Mutations in a minibinder directed at a LysR family transcriptional regulator

The target was a LysR family transcriptional regulator from Betaproteobacteria.

Target sequence: MPSLRQIQYFLTVADLGGFTPAAGALHVAQSALSRQIGQLEDELGFVLFDREPRGVRLTPAGALYRERVASIPATLTAAADEGAQLSRGRPACCGCCIPVPCPSAA

Starting binder sequence: SSPLSRALINYLVLARIGAILDNAEALPDNDPKGDELALENLKKIAPYASIEEIERLIYEIAKKDGSPERAAKRALRQLKKVFQ

Backbone model:
């Protein structure tokens, strides 16, 4: 199963257009980054990048994968923040004008 | 200000420890870039976790990811340099 770390590495390479700038932004060695992308490709069963002499280019499958996973880190972060906000903002008892659910038990 | 959520803090810490282990596995033990990158990554998480918590997480993540024992040992040596 792909890890969130591998997805972040992939998105950063795709966003910055190369392994060298992505390695710098991620504070990882280029060899570590390349190895992890290779492992991700092996787990997926398809390649994400075409390795060119002067850079990298997304394959058609890589472009689709990028589109589908691009929001995963932000979505997880937003869900956690929203859950924490709802837990803190839970009303003790219903009696206000705002459309918050009345707790059936509290 | 908006404090970071616990989920964001946990994600940051786990991601940075994973990067340390990835680097330790990929780089030769005598390559000073490995120590430099570990220092950079440990500094990013030092405000959010004690040395004991980081040490525990290095072992837990290395086990979960199947990282070689040498990568975990290297990360621990580098951790001790940061907190000494």

All structures and binding effects described here were predicted by computation, and none was measured.

Mutant 1. The starting binder, the first baseline, was changed from R to L at position 16 in helix 1. R16 had hydrogen-bonded to the backbone of target L26. Once this mutation was in the sequence, predicted affinity was lower. L16 made no lasting contact, and the binder adopted a different pose. A leucine side chain cannot donate a hydrogen bond, so a polar anchor was probably lost. The baseline was kept.

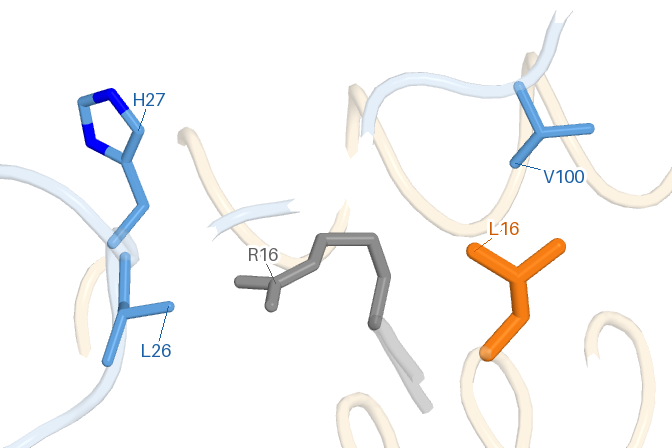
R to L at binder position 16 near target L26 and H27, with the old side chain gray, the new one orange and target residues blue. These views use one predicted model apiece and draw its polar contacts as dashes; some don't hold up in repeat predictions, and the text doesn't count them.

Mutant 2. The mutation was L to S at position 8 in helix 1, where leucine had rested against target T77. Following this change, predicted binding was enhanced, and the mutant became the baseline. S8 only grazed T77, while binder Y11 gained packing against target L76. The smaller side chain may have let the nearby tyrosine settle more fully onto the target helix.

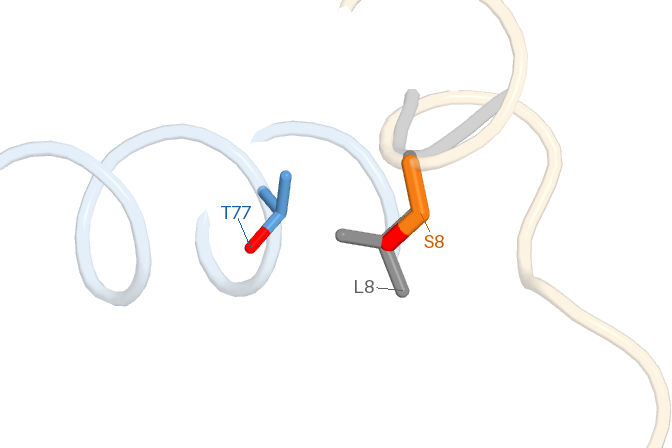
L to S at binder position 8 beside target T77, with the old binder overlaid on the new pose.

Mutant 3. The mutation was R to K at position 16, again replacing the hydrogen-bond donor to the backbone of target L26. When it was applied, modelled binding weakened sharply. No reliable pose was obtained, so the contacts could not explain the loss. Lysine preserves the positive charge, but that alone was evidently insufficient in this sequence. The baseline was kept.

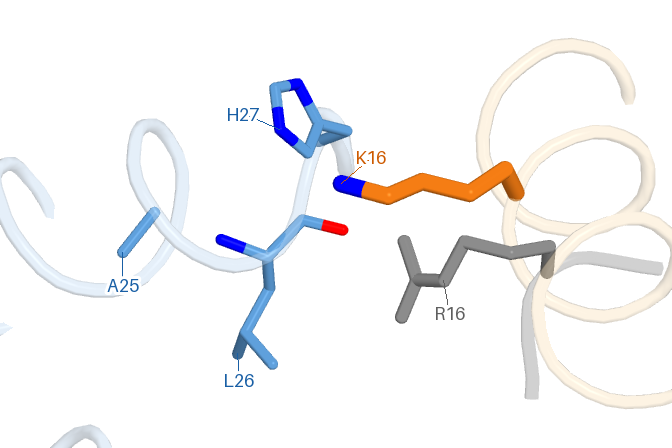
R to K at binder position 16 near target A25, L26 and H27, with the mutant overlaid on the earlier pose.

Mutant 4. The mutation was A to G at position 26, at the end of helix 1, where alanine had packed against target S31 and A32. With glycine in the sequence, predicted affinity was much lower, and the mutant was set aside. G26 only brushed target S31 and R35. Binder Y11 gained contacts with target Q8 and binder R16 with target H27, but Y11 lost target L76 and binder E25 stopped packing against target R35. Removing the methyl group probably left a gap and loosened the helix end.

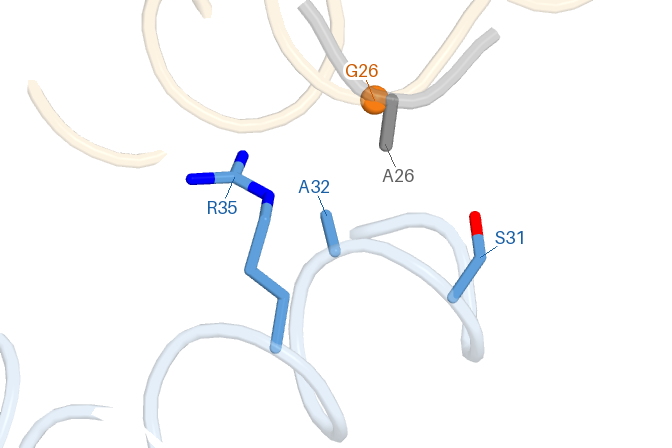
A to G at binder position 26, with target S31, A32 and R35.

Mutant 5. Three mutations were made in helix 1: N to F at position 10, Y to M at 11 and N to F at 23. N10 had no persistent contact, whereas Y11 had packed against target L4, L76 and T77. N23 had hydrogen-bonded to the backbone of target H27 and A29 and lain against V28. Following these mutations, predicted binding was greatly reduced, and the baseline was kept. The complex could not be modelled with confidence. Loss of the tyrosine ring or of the asparagine hydrogen bonds was a plausible cause, but the effects were not separated.

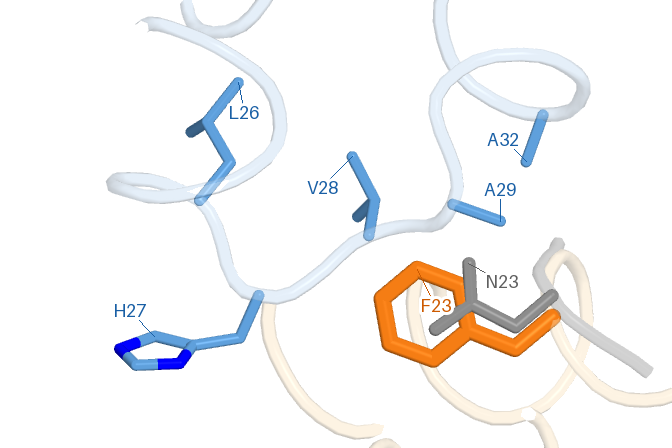
N to F at binder position 23 near target H27, V28 and A29, with the mutant overlaid on the earlier pose.

Mutant 6. The mutations were S to Q at position 5 in the N-terminal loop, A to G at 15 in helix 1 and L to I at 57 in helix 3. S5 had hydrogen-bonded to target D81, A15 had lightly touched target R5 and Q8, and L57 had no regular contact. When they were applied, modelled binding stayed about the same, and the baseline was kept. Q5 only skimmed D81, G15 skimmed R5 and I57 stayed clear, while binder D22 gained packing against target Y9. The D81 bond may have contributed little, or its loss may have been offset.

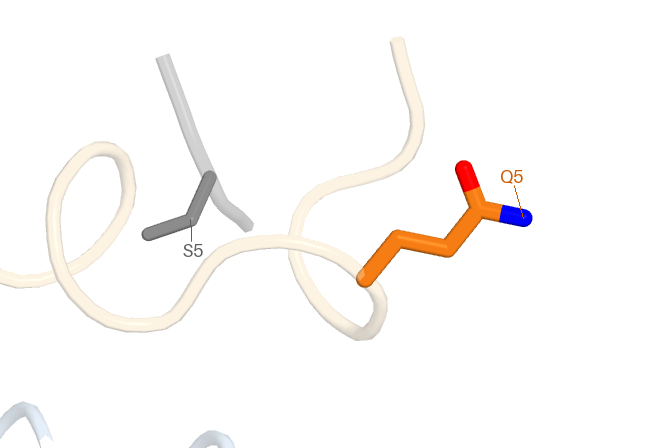
S to Q at binder position 5, with the old binder overlaid on the new pose and no target residue near enough to draw.

Mutant 7. The mutations were S to W at position 5 and E to Y at 25 in helix 1. S5 had bonded to target D81, and E25 had packed against target R35 and formed a salt bridge with it. Once both were in the sequence, predicted affinity was lower, and neither was retained. W5 made only glancing contact with target A84, S87 and R88. Y25 still lay against R35 but had no charge to pair with it. Because mutant 6 had tolerated losing the D81 bond, the missing salt bridge was a reasonable suspect, although the bulk of tryptophan could also have mattered.

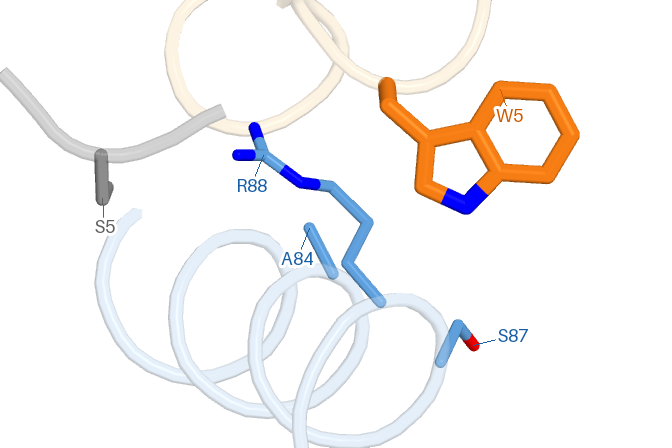
S to W at binder position 5 near target A84, S87 and R88, with the old binder overlaid on the new pose.

Mutant 8. The mutation was A to L at position 26, whose methyl group had sat against target S31 and A32. Following this change, predicted binding was greatly reduced, and the baseline was kept. L26 of the binder maintained both contacts and also reached target R35, so lost contacts did not account for the result. Together with mutant 4, this suggested a closely fitted site that glycine underfilled and leucine crowded.

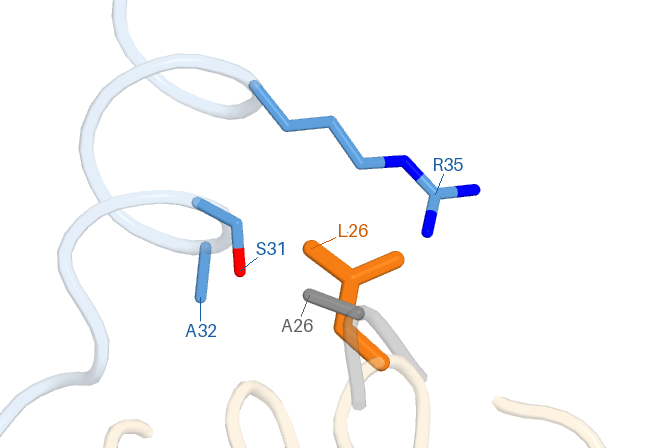
A to L at binder position 26, with target S31, A32 and R35.

Mutant 9. The mutations were A to L at position 19 in helix 1 and E to R at 53 in helix 3. A19 had lain at the edge of contact with target R5, Y9, L26, H27 and V28, while E53 had no stable contact. When they were applied, modelled binding weakened markedly, and both were dropped. L19 packed against V28, and R53 did not engage the target. The pose shifted, separating binder Y11 from target L76 and binder L37 from target H27. Leucine may have wedged the surfaces apart, though an effect of the charge reversal was not excluded.

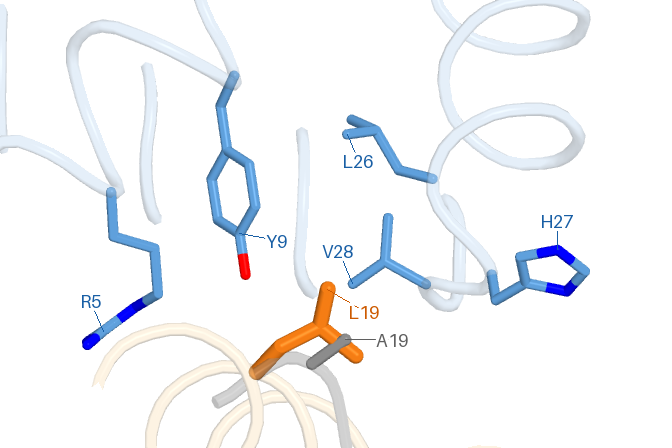
A to L at binder position 19 among target R5, Y9, L26, H27 and V28.

Mutant 10. The mutations were N to Q at position 10, N to R at 23 and L to Q at 27, in the loop after helix 1. N10 had made no lasting contact, N23 had bonded to the backbone of target H27 and A29, and L27 had packed against A29. With all three in the sequence, predicted affinity was much lower, and the baseline was kept. In an altered pose, R23 bonded to the backbone of target L26 and lay against H27 and V28, while neither glutamine held a contact. A short amide probably suited this target loop better than long arginine, although the lost leucine packing may also have counted.

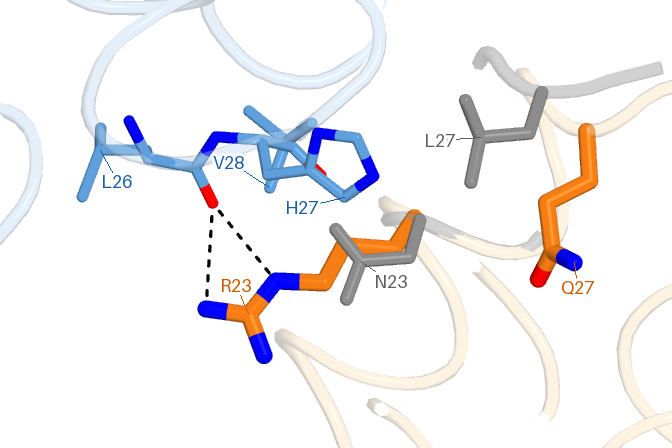
N to R at binder position 23 and L to Q at 27 near target L26, H27 and V28, with the old binder overlaid on the new pose.

Mutant 11. The mutation was G to P at position 18, midway along helix 1, where glycine had just reached target R5 and Y9. Following this change, predicted binding was greatly reduced, and the mutant was set aside. Binder P18 and D22 both gained packing against target R5, but binder Y11 lost target L76. Proline lacks the backbone amide hydrogen needed within a helix, and it probably distorted the main binding helix.

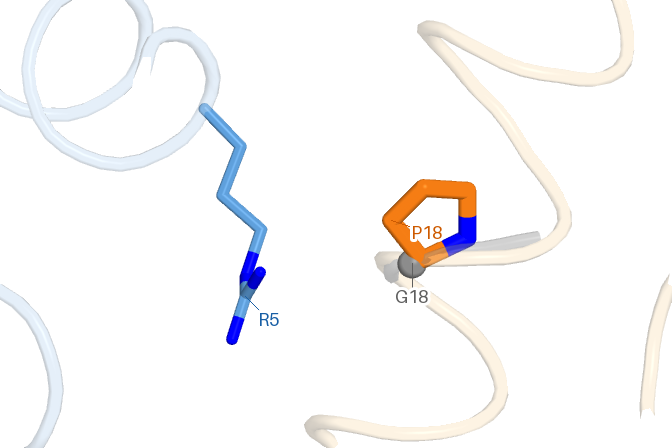
G to P at binder position 18 beside target R5.

Mutant 12. The mutations were R to Y at position 16 and K to L at 44 in helix 2. R16 had bonded to the backbone of target L26, and K44 had lain against target H27. When they were applied, modelled binding weakened sharply, and the baseline was kept. No dependable pose emerged. The earlier sensitivity of position 16 pointed toward the tyrosine, but this mutant did not isolate it.

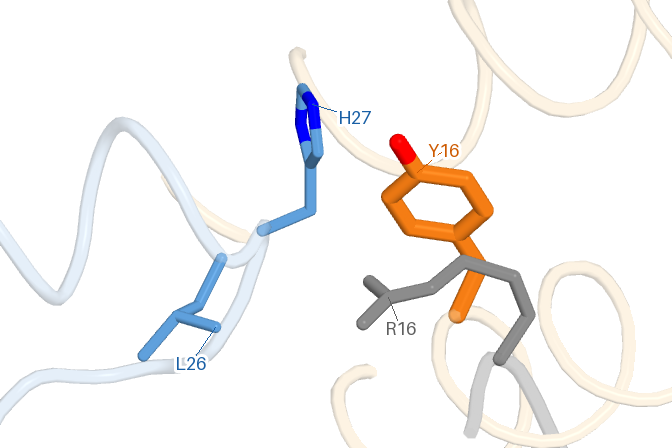
R to Y at binder position 16 near target L26 and H27, with the mutant overlaid on the earlier pose.

Mutant 13. The mutations were R to K at position 16 and Y to K at 59 in helix 3. R16 had bonded to the backbone of target L26, while Y59 had no persistent contact. Once both were in the sequence, predicted affinity was higher, and the mutant became the baseline. K16 preserved the backbone bond, K59 stayed off the target, and binder K44 stopped packing against target H27. Only position 59 distinguished this sequence from mutant 3, so lysine at 16 appeared to depend on its context. The contacts did not explain why.

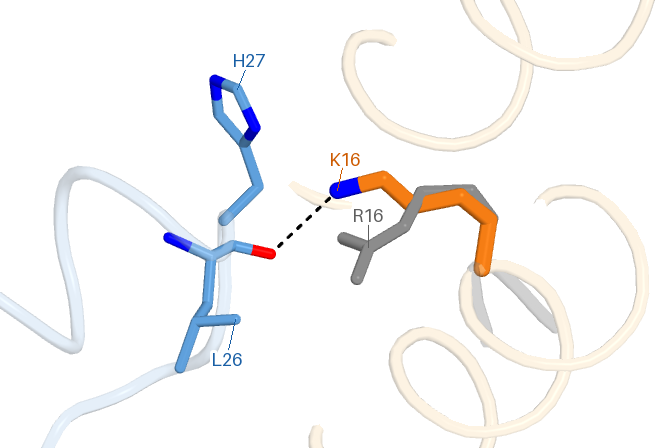
R to K at binder position 16, with target L26 and H27.

Mutant 14. The mutations were L to E at position 14 in helix 1 and K to L at 44. L14 had no regular contact, and K44 by now only grazed target H27. Following these mutations, predicted binding was essentially unaltered, and the baseline was kept. E14 remained out of contact, and L44 likewise grazed H27. Both positions seemed peripheral to the interface in this baseline.

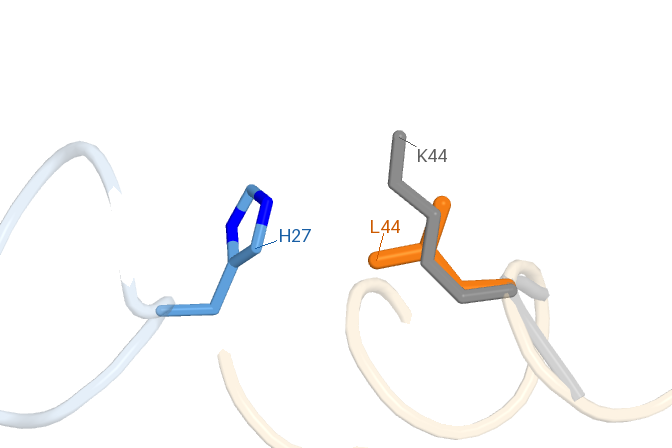
K to L at binder position 44 beside target H27.

Mutant 15. The mutations were A to M at position 15 and I to V at 17, both in helix 1, and L to K at 39 in helix 2. A15 had lightly touched target R5, and the other two had no lasting contact. When they were applied, modelled binding strengthened, and all three entered the baseline. M15 packed against target R5, Q8 and Y9, while V17 and K39 remained off the target. Flexible methionine plausibly filled space that alanine, and the glycine of mutant 6, had left open, but it was not tested alone.

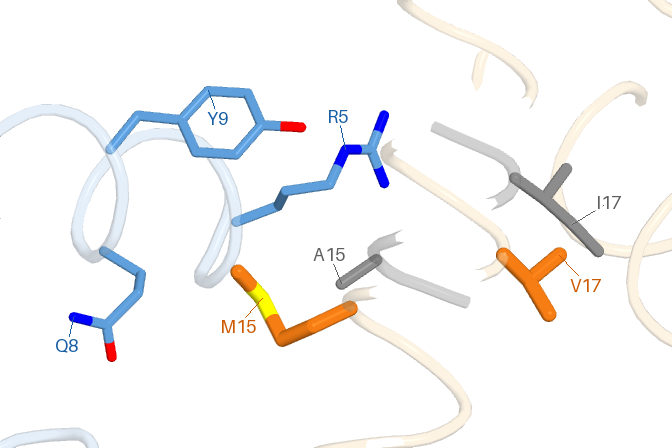
A to M at binder position 15 and I to V at 17, with target R5, Q8 and Y9.

Mutant 16. The mutation was R to K at position 6, at the start of helix 1, where arginine had skimmed target D81. With lysine in the sequence, predicted affinity was about the same, and the baseline was kept. K6 touched D81 just as lightly. The exchange preserved the charge at a marginal contact, which probably explained the lack of effect.

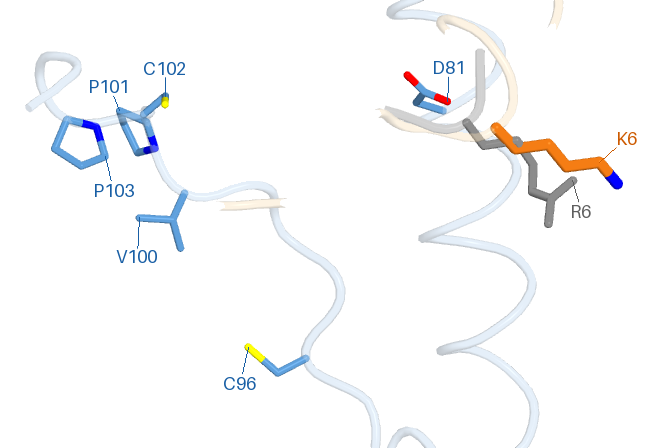
R to K at binder position 6, with target D81, C96 and V100 to P103.

Mutant 17. The mutations were R to Y at position 6 and E to P at 40 in helix 2. R6 had skimmed target D81, and E40 had packed against target H27. Following these mutations, predicted binding was reduced, and neither was retained. Y6 brushed target D81 and R88, and P40 still met H27. Binder A7 gained packing against target A80 and binder D22 a hydrogen bond to target Q36, but binder Y11 lost target T77 and binder K16 lost its bond to target L26. Proline may have disturbed helix 2, although removal of the charge at position 6 could also have contributed.

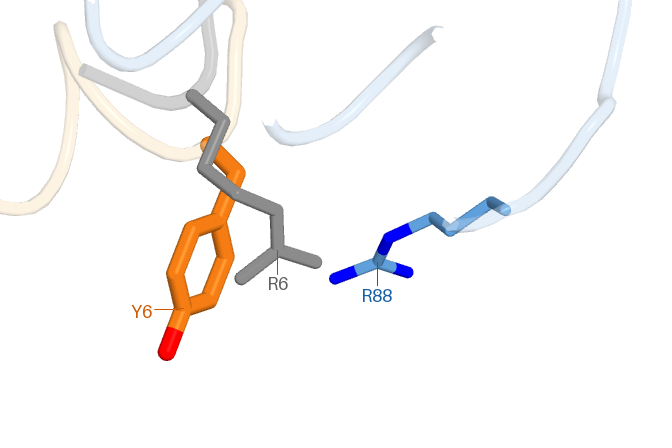
R to Y at binder position 6 near target R88, with the old binder overlaid on the new pose.

The best design overall was mutant 15, which carried L to S at position 8, A to M at 15, R to K at 16, I to V at 17, L to K at 39 and Y to K at 59. It was predicted to bind far better than the starting binder, with a confidently modelled interface.

Final binder sequence: SSPLSRASINYLVLMKVGAILDNAEALPDNDPKGDELAKENLKKIAPYASIEEIERLIKEIAKKDGSPERAAKRALRQLKKVFQ

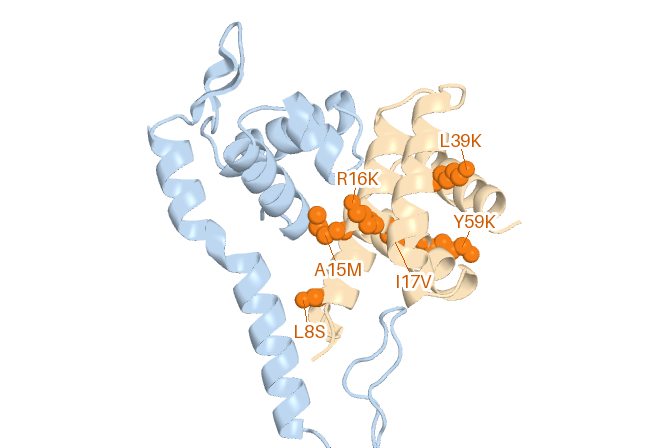
The final complex, with the target pale blue, the binder pale orange and side chains that differ from the start shown as orange spheres.

The predictions favored an interface carried mainly by binder helix 1. In the final model, the aromatic ring of binder Y11 packed against target L4, P73 and T77, and its side chain hydrogen-bonded to target Q8. Small serine was preferred to leucine at nearby position 8, and methionine at 15 covered target R5, Q8 and Y9. Acidic side chains met the target's arginines: binder D22 and D65 paired with R5, and binder E25 with R35. The target loop and the adjoining L26 offered backbone groups for hydrogen bonds, which were made by binder N23, N41 and a long basic residue at 16, either arginine or, alongside K59, lysine. Binder L27 and L37 added nonpolar packing on that loop, and alanine fitted best at binder position 26, against target S31 and A32.

The predictions disfavored glycine or leucine at binder position 26, leucine at 16 and proline at 18. Less directly, because the mutations came in groups, they argued against replacing binder Y11, N23 or E25, enlarging A19 or putting proline in helix 2. Binder positions 5, 6, 14 and 44 tolerated some changes without predicted gain, although the mutants with an aromatic residue at 5 or 6 fared worse.